A helical minibinder against Methanosarcina phosphopantetheine adenylyltransferase

A tyrosine on one of the target's helices marks this site, offering a binder a broad ring to pack against and a hydroxyl for hydrogen bonding. The target is phosphopantetheine adenylyltransferase from Methanosarcina, an enzyme of coenzyme A biosynthesis. Every structure and binding effect here is a model's prediction, presumably reasonable but never measured.

Target sequence: MPKVAVGGTFQYFHDGHAKLIEKAFEIAEDGKVHIGLTSDEMLSKSHSVDNYEKRRNWLLQYIKEMGIPDDRYEITKLNDPYGPALEEDFDYIIVSPETYPVALKMNRIREEKGKKLLEIVYVEYVMAEDGIPISSTRIAKGEIDRHGRLKKNIKHCNTKN

Starting binder: MLSEIFAEFLTRFQRNPEMREKIIKEAEEYLKDYLEELKRNSPDDEDVKEAEEDVELFLDYLRRKKYSQ

Computed backbone of the complex, before any changes:
Amino acid sequence: MPKVAVGGTFQYFHDGHAKLIEKAFEIAEDGKVHIGLTSDEMLSKSHSVDNYEKRRNWLLQYIKEMGIPDDRYEITKLNDPYGPALEEDFDYIIVSPETYPVALKMNRIREEKGKKLLEIVYVEYVMAEDGIPISSTRIAKGEIDRHGRLKKNIKHCNTKN
Amino acid sequence: MLSEIFAEFLTRFQRNPEMREKIIKEAEEYLKDYLEELKRNSPDDEDVKEAEEDVELFLDYLRRKKYSQ
């Protein structure tokens, strides 16, 4: 059974994240998906990113809605960009455009160590209604919902409510 | 940003198997120009070196993937 890795921050879990996770389970077939979830310590300067436990809860809720049993996956906190996929015997790594460069560097390191290269499975961005990618930043700004549907701006809102 | 450039080329590469050689050549030329502009506009050698390594890894990946169809 394929051993599959996928990683991310999964802030404001949206359809782009869903596509990534769905591909991971598709590639794993009956096997196990190993989900790396970035720690708070790894995150850059954004003040709008929720803490690890809140992001984990959103991820778990989505997987539950997919009907996936608990023994089909595990979630590991990442304190570095590579996680267990750098050293362990994985078959696939599922990547977004944002994590694709990390996977390339990971395979360079694995090659230098004489390890089997990971098969990189690239998942394209999911587009919002306006043809621009869905992103957590856009959701945080109130431009779109988690499905990429455009929202009207509330011109009198000064970032509260 | 370099990751967004990679994403555009990779998406085209994945969607258009018959155009892969052309897409690689376009990426090579575009990324060469990108690196030259970055070098002119950034005095920080570490930023340039990191970008050069990322471009090398990306182009190498595309070249290897062309043959593994």

That tyrosine is Y100. Residues numbered 97 and above belong to the target, while lower numbers, and all substitutions, belong to the 69-residue binder. At the start, the binder's first helix lies across P97, Y100, Y122 and E124. Its third helix packs against Y100, L104 and I120 and forms salt bridges with K105, E111 and E119. Each variant is made from the best design so far and compared with it.

1. With F6A and R64K, computed binding goes up. In the first helix, F6 only grazes P101, and the much smaller alanine grazes Y100. In the third, R64 has a salt bridge with E111, which the lysine hardly reaches. These contacts do not explain the gain, and neither substitution can be credited alone. Both are carried forward.

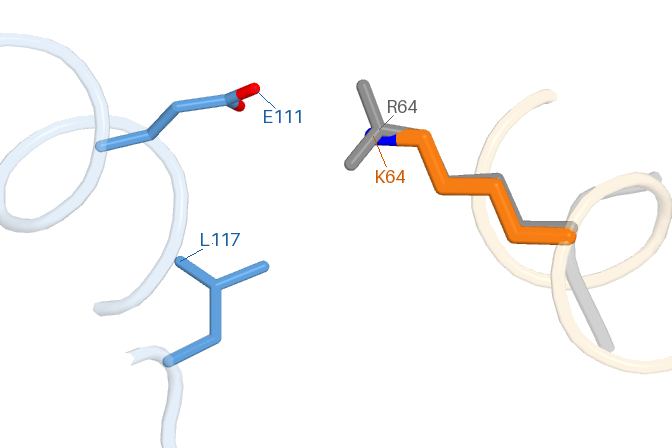
R64K is shown near E111 and L117, with the old side chain gray, the new one orange and target residues blue. Here and below, any dashes link polar atoms that lie close in one sampled model; the text follows the consensus of the predictions, so the two can differ.

2. L57A scores far below the best design so far. From the third helix, L57 rests against K105 and R108, whose long stems offer nonpolar surface beneath their charged tips. With alanine, the model cannot place the binder reliably. A lone methyl group presumably leaves too much of that surface uncovered.

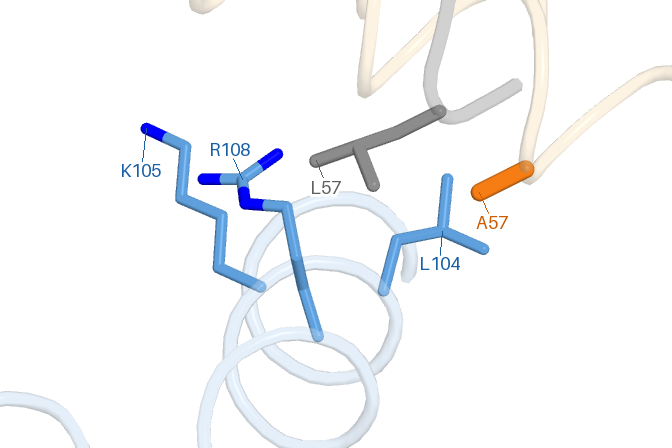
L57A is shown with target residues L104, K105 and R108.

3. The pair S3I and K64E ranks worse. Near the start of the first helix, S3 has a hydrogen bond to Y100 involving the backbone, and isoleucine trades it for packing on P101. K64 lightly touches E111, whereas glutamate makes no lasting contact. An acid near E111 may be unwelcome, but this variant cannot separate the two effects.

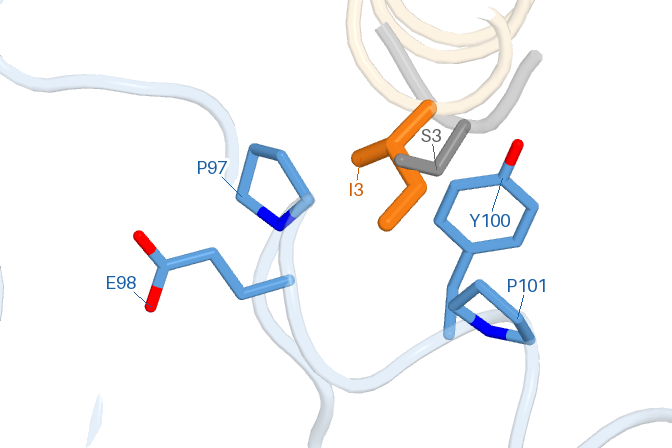
S3I is shown with P97, E98, Y100 and P101.

4. L2I together with E53R makes a much poorer predicted binder. L2 only brushes Y100, but E53, in the third helix, forms a salt bridge with R108. The variant has no dependable pose. Turning that attraction into a meeting of two arginines is a plausible cause, though L2I may contribute.

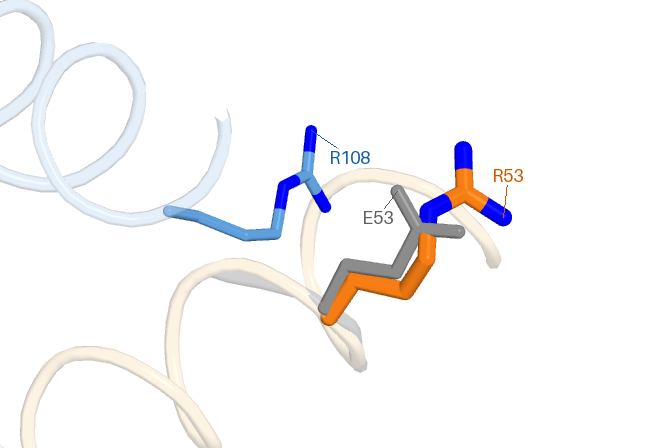
E53R is shown beside R108, overlaid on the earlier pose.

5. Computed binding falls sharply with A7Y and L10F. Both lie on the contact face of the first helix, where A7 packs against P97, and L10 against Y100 and Y122. The model finds no convincing arrangement for the variant. Two added rings may be more than this face can accommodate.

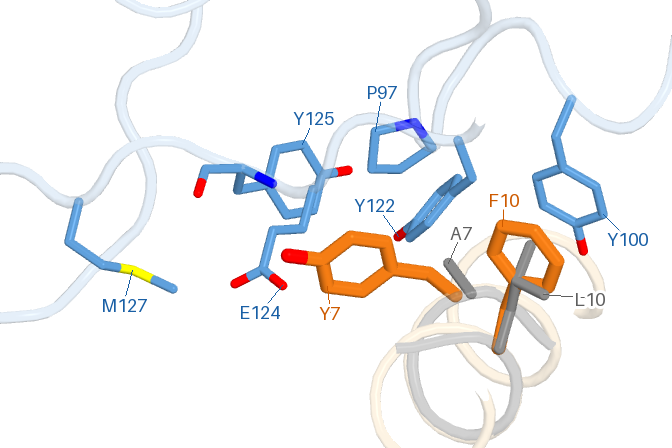
A7Y and L10F are overlaid on the earlier pose, with P97, Y100, Y122 and E124.

6. E50R ranks far worse. E50, in the third helix, bridges to K105 in the starting design and now sits at the edge of its reach. With arginine, the binder's placement becomes uncertain. So light a contact hardly explains the size of the loss, but a new positive charge near K105 could repel it.

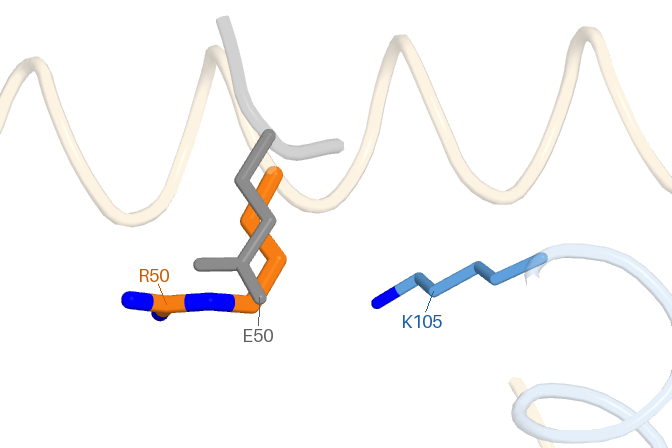
E50R is shown beside target residue K105.

7. D54L is a better predicted binder. One turn farther along the third helix, D54 also pairs with K105. Leucine gives up that salt bridge and packs against the ring of P101. Covering this nonpolar surface seems to be worth more than the charge pair, which must compete with water. D54L joins the best design so far.

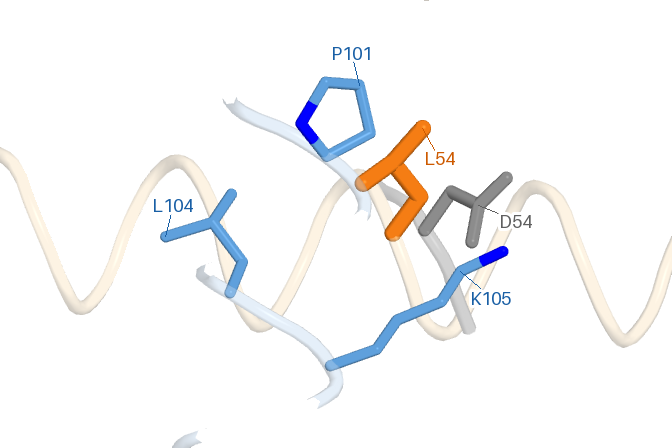
D54L is shown with P101, L104 and K105.

8. With T11L, computed binding goes down. T11, in the first helix, hydrogen-bonds to Y122 and packs on E124. Leucine touches both but cannot make the hydrogen bond. Elsewhere, L10 and F58 lose their packing on Y100, and D60 comes close to the like-charged E111. The cost may lie in these rearrangements as much as in the missing hydroxyl.

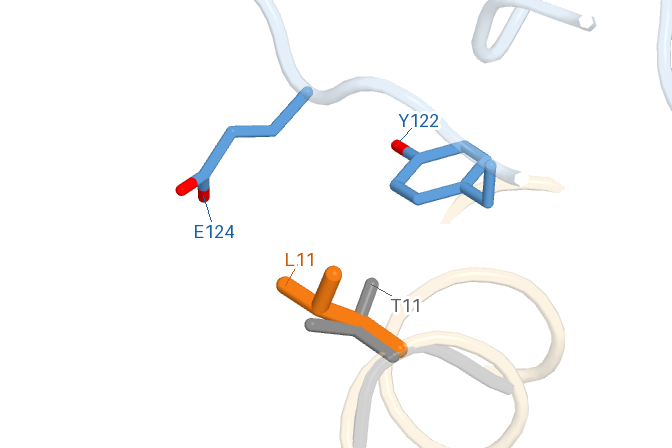
T11L is shown with Y122 and E124, the old binder overlaid on the new pose.

9. R15P with L54K scores far below the best design so far. The first helix loses the salt bridge from R15 to E124, the third loses the leucine on P101, and no reliable pose emerges. Either could be responsible, since proline can disrupt a helix and lysine brings positive charge close to K105.

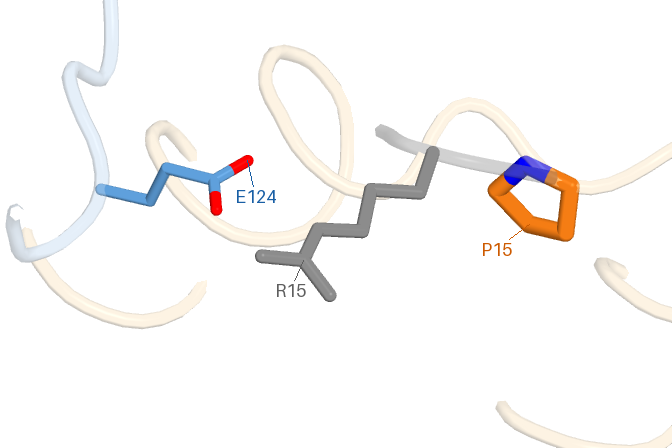
R15P is shown beside E124, overlaid on the earlier pose.

10. S3I and D60S leave computed binding about level. Isoleucine replaces the serine's hydrogen bond with packing on P97, Y100 and P101. In the third helix, D60 has no steady partner, and serine just reaches R108 and E111. Meanwhile L10 moves from Y122 to I120, and T11 loses Y122 and E124. Gains and losses may cancel, and neither substitution is kept from this variant.

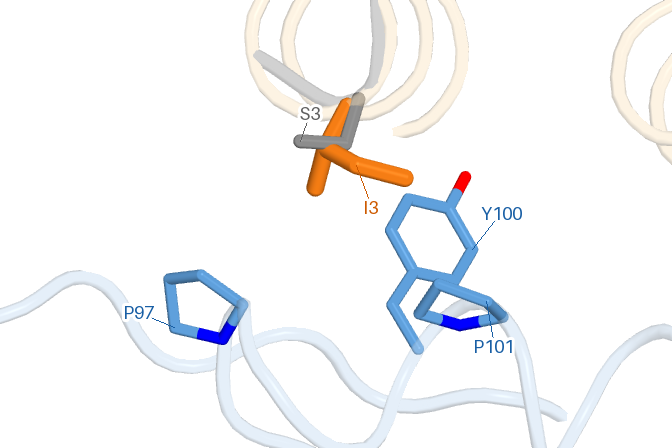
S3I is shown with P97, Y100 and P101, the old binder overlaid on the new pose.

11. Combining E50D with L57A gives a far poorer predicted binder. In the current best design, E50 bridges to K105, and L57 packs against L104, K105 and R108. The variant cannot be placed with confidence. L57A was very costly on its own, so this says little about the shorter acid at position 50.

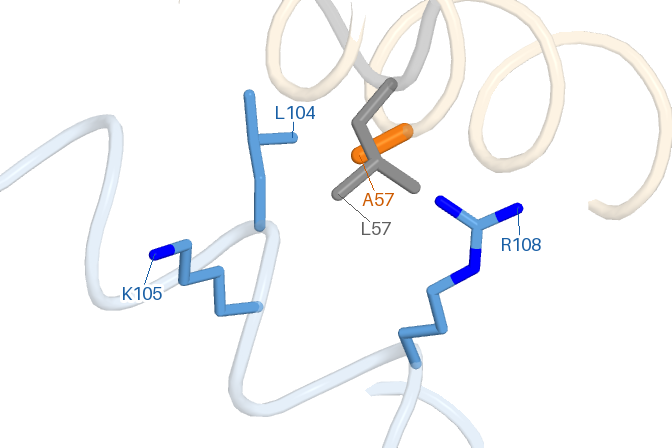
L57A is drawn against L104, K105 and R108.

12. The pair T11S and K65R ranks much worse. Serine loses the hydrogen bond to Y122 and scarcely touches E124. At the end of the third helix, arginine keeps the lysine's salt bridge with E119 and adds a hydrogen bond to the backbone of L117. However, S3 loses its bond to Y100, and R15 its bridge to E124. Two conservative substitutions apparently unsettle the first helix, though their shares are unknown.

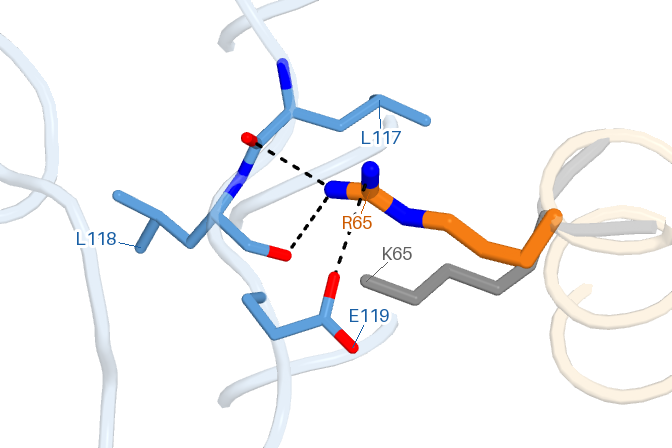
K65R is shown with L117, L118 and E119, the old binder overlaid on the new pose.

13. With A7Y and L10I, computed binding drops steeply. A7 packs on P97 and Y100, and L10 on Y100 and Y122, but the variant has no trustworthy pose. Tyrosine at position 7 is shared with variant 5, which suggests that this spot has little room. Both variants also change L10, so that remains an inference.

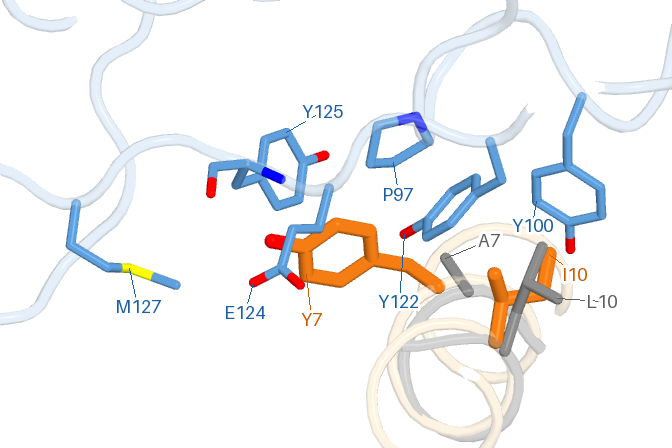
A7Y and L10I are overlaid on the earlier pose, with P97, Y100, Y122 and E124.

14. L10V with Y61V scores far below the best design so far. L10 covers Y100 and Y122, while Y61 reaches from the third helix to pack on L104 and I120 and hydrogen-bond to the I120 backbone. With two valines, the model cannot settle on a placement. Shortening both side chains probably hollows out the middle of the interface.

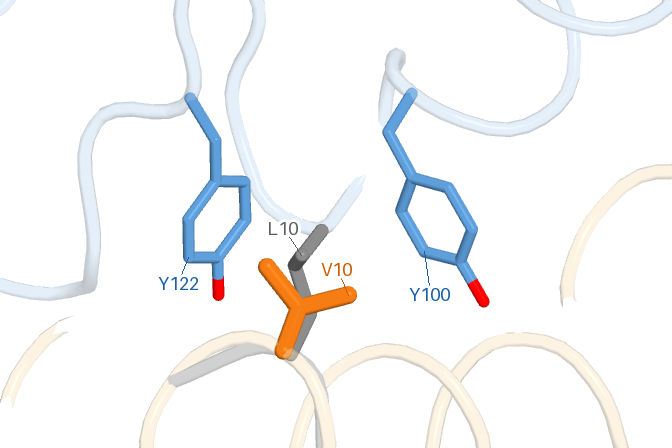
L10V is shown with Y100 and Y122, overlaid on the earlier pose.

15. S3I paired with A6M ranks better. Isoleucine again gives up the hydrogen bond and packs on P101, while methionine lies against Y100, which alanine only grazes. Y61 also gains contact with Y100, though F58 loses L104. Since S3I brings no gain with its earlier partners, the flexible, nonpolar methionine may be what helps, but it is not tested alone. Both substitutions are carried forward.

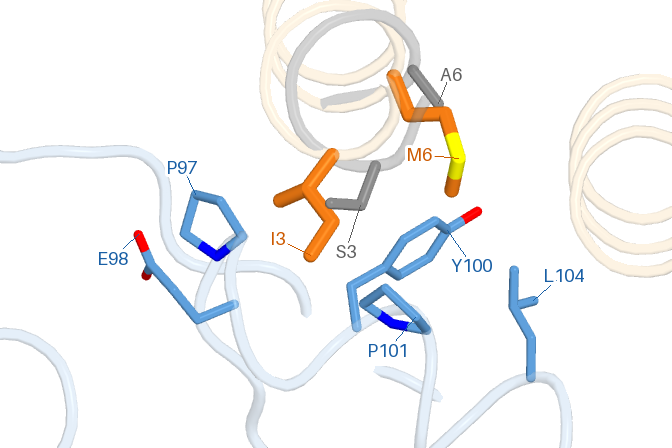
S3I and A6M are shown with P97, Y100, P101 and L104.

16. I3M is a poorer predicted binder. Isoleucine packs on P101, and the longer methionine reaches Y100 as well, but the binder shifts. A7 moves from P97 to Y122, L10 leaves Y122, and T11 loses its hydrogen bond there. The contacts give no clear reason for the decline, though the compact, branched isoleucine may fit better beside the proline.

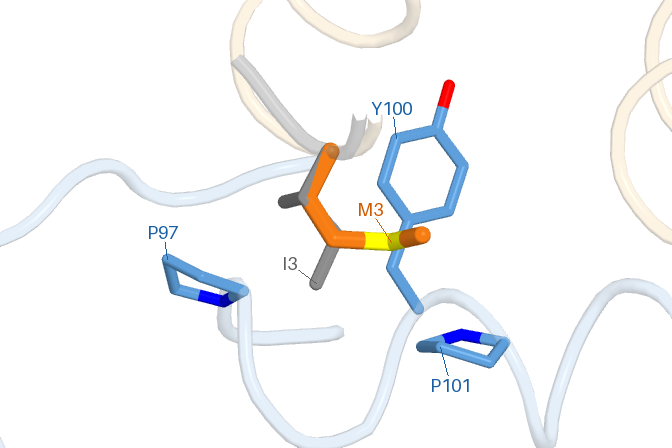
I3M is shown with P97, Y100 and P101, the old binder overlaid on the new pose.

17. L10Y and Y61F together rank about the same as the best design so far. As the binder shifts, position 10 leaves Y100 and Y122 to pack on E119 and I120, with a hydrogen bond to E119. Phenylalanine at 61 loses Y100, keeps L104 and I120, and adds N107 and L117. So a ring can fit at 10, and the hydroxyl at 61 seems dispensable in this pairing. Neither substitution is kept.

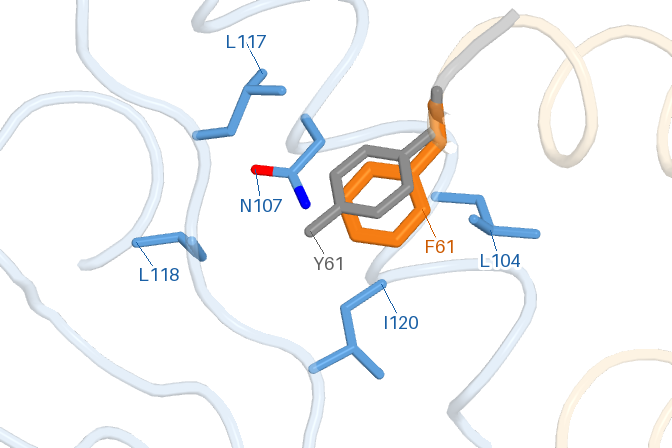
Y61F is shown with L104, N107, L117 and I120, the old binder overlaid on the new pose.

18. With E56D, D60S and K65M, all in the third helix, computed binding goes up. Neither E56 nor D60 has a steady contact, whereas D56 forms a salt bridge with R108 and S60 brushes R108 and E111. Methionine exchanges the lysine's bridge to E119 for packing on L117 and E119. The binder shifts, bringing A7 onto Y122 and L10 onto I120, and T11 loses its hydrogen bond. The new charge pair and nonpolar cover may both help, but none of the three is isolated. All are kept.

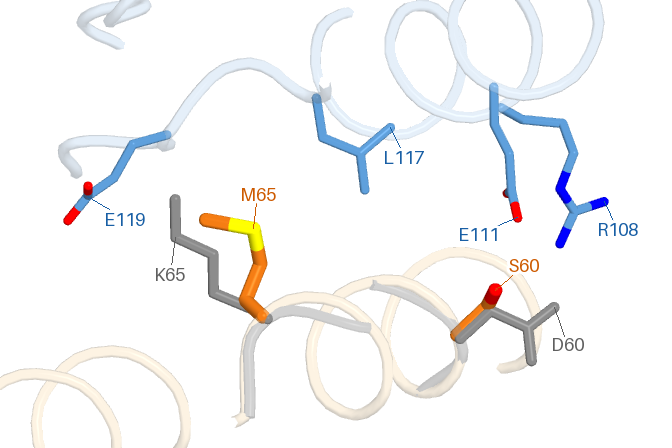
K65M and D60S are shown with R108, E111, L117 and E119, the old binder overlaid on the new pose.

Variant 18 is the best design overall. It carries S3I, F6M, D54L, E56D, D60S, R64K and K65M, has a confidently modelled interface, and ranks far better than the start.

Final binder: MLIEIMAEFLTRFQRNPEMREKIIKEAEEYLKDYLEELKRNSPDDEDVKEAEELVDLFLSYLRKMKYSQ

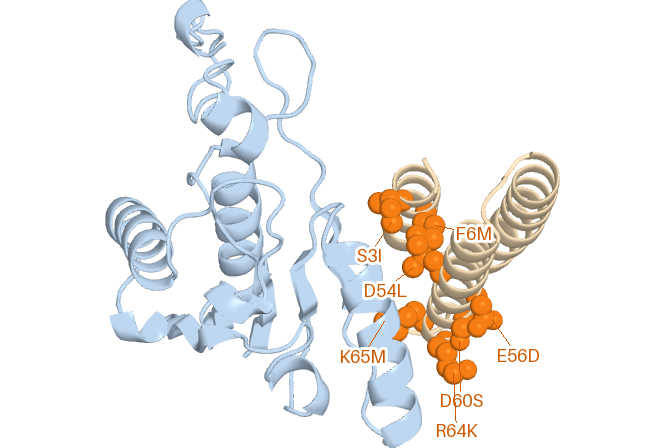
The final complex is shown with the target pale blue, the binder pale orange and side chains that differ from the start as orange spheres.

For this target, the predictions favor broad nonpolar cover from two helices. Binder residues M6, L10 and F58 gather around Y100, while I3 and L54 cover P101. L57 lies across L104 and the stems of K105 and R108, and an aromatic ring at 61 reaches L104 and I120. The clearest single lessons are leucine over aspartate at 54, leucine over alanine at 57 and isoleucine over methionine at 3.

Around that core, the favored design has a small residue at 7, methionine at 65 against L117, and Q14 and Y61 hydrogen-bonding to the target's backbone. Its charges complement the target's, with D56 facing R108 and K64 facing E111. Threonine remains the preferred residue at 11, even though its hydrogen bond is gone in the final pose.

The predictions argue against shrinking L57 or placing positive charge at 50, near K105. With less certainty, because these come in pairs, they also discourage positive charge at 53 or 54, an acid at 64, tyrosine at 7, proline at 15 and shortening 10 and 61 together.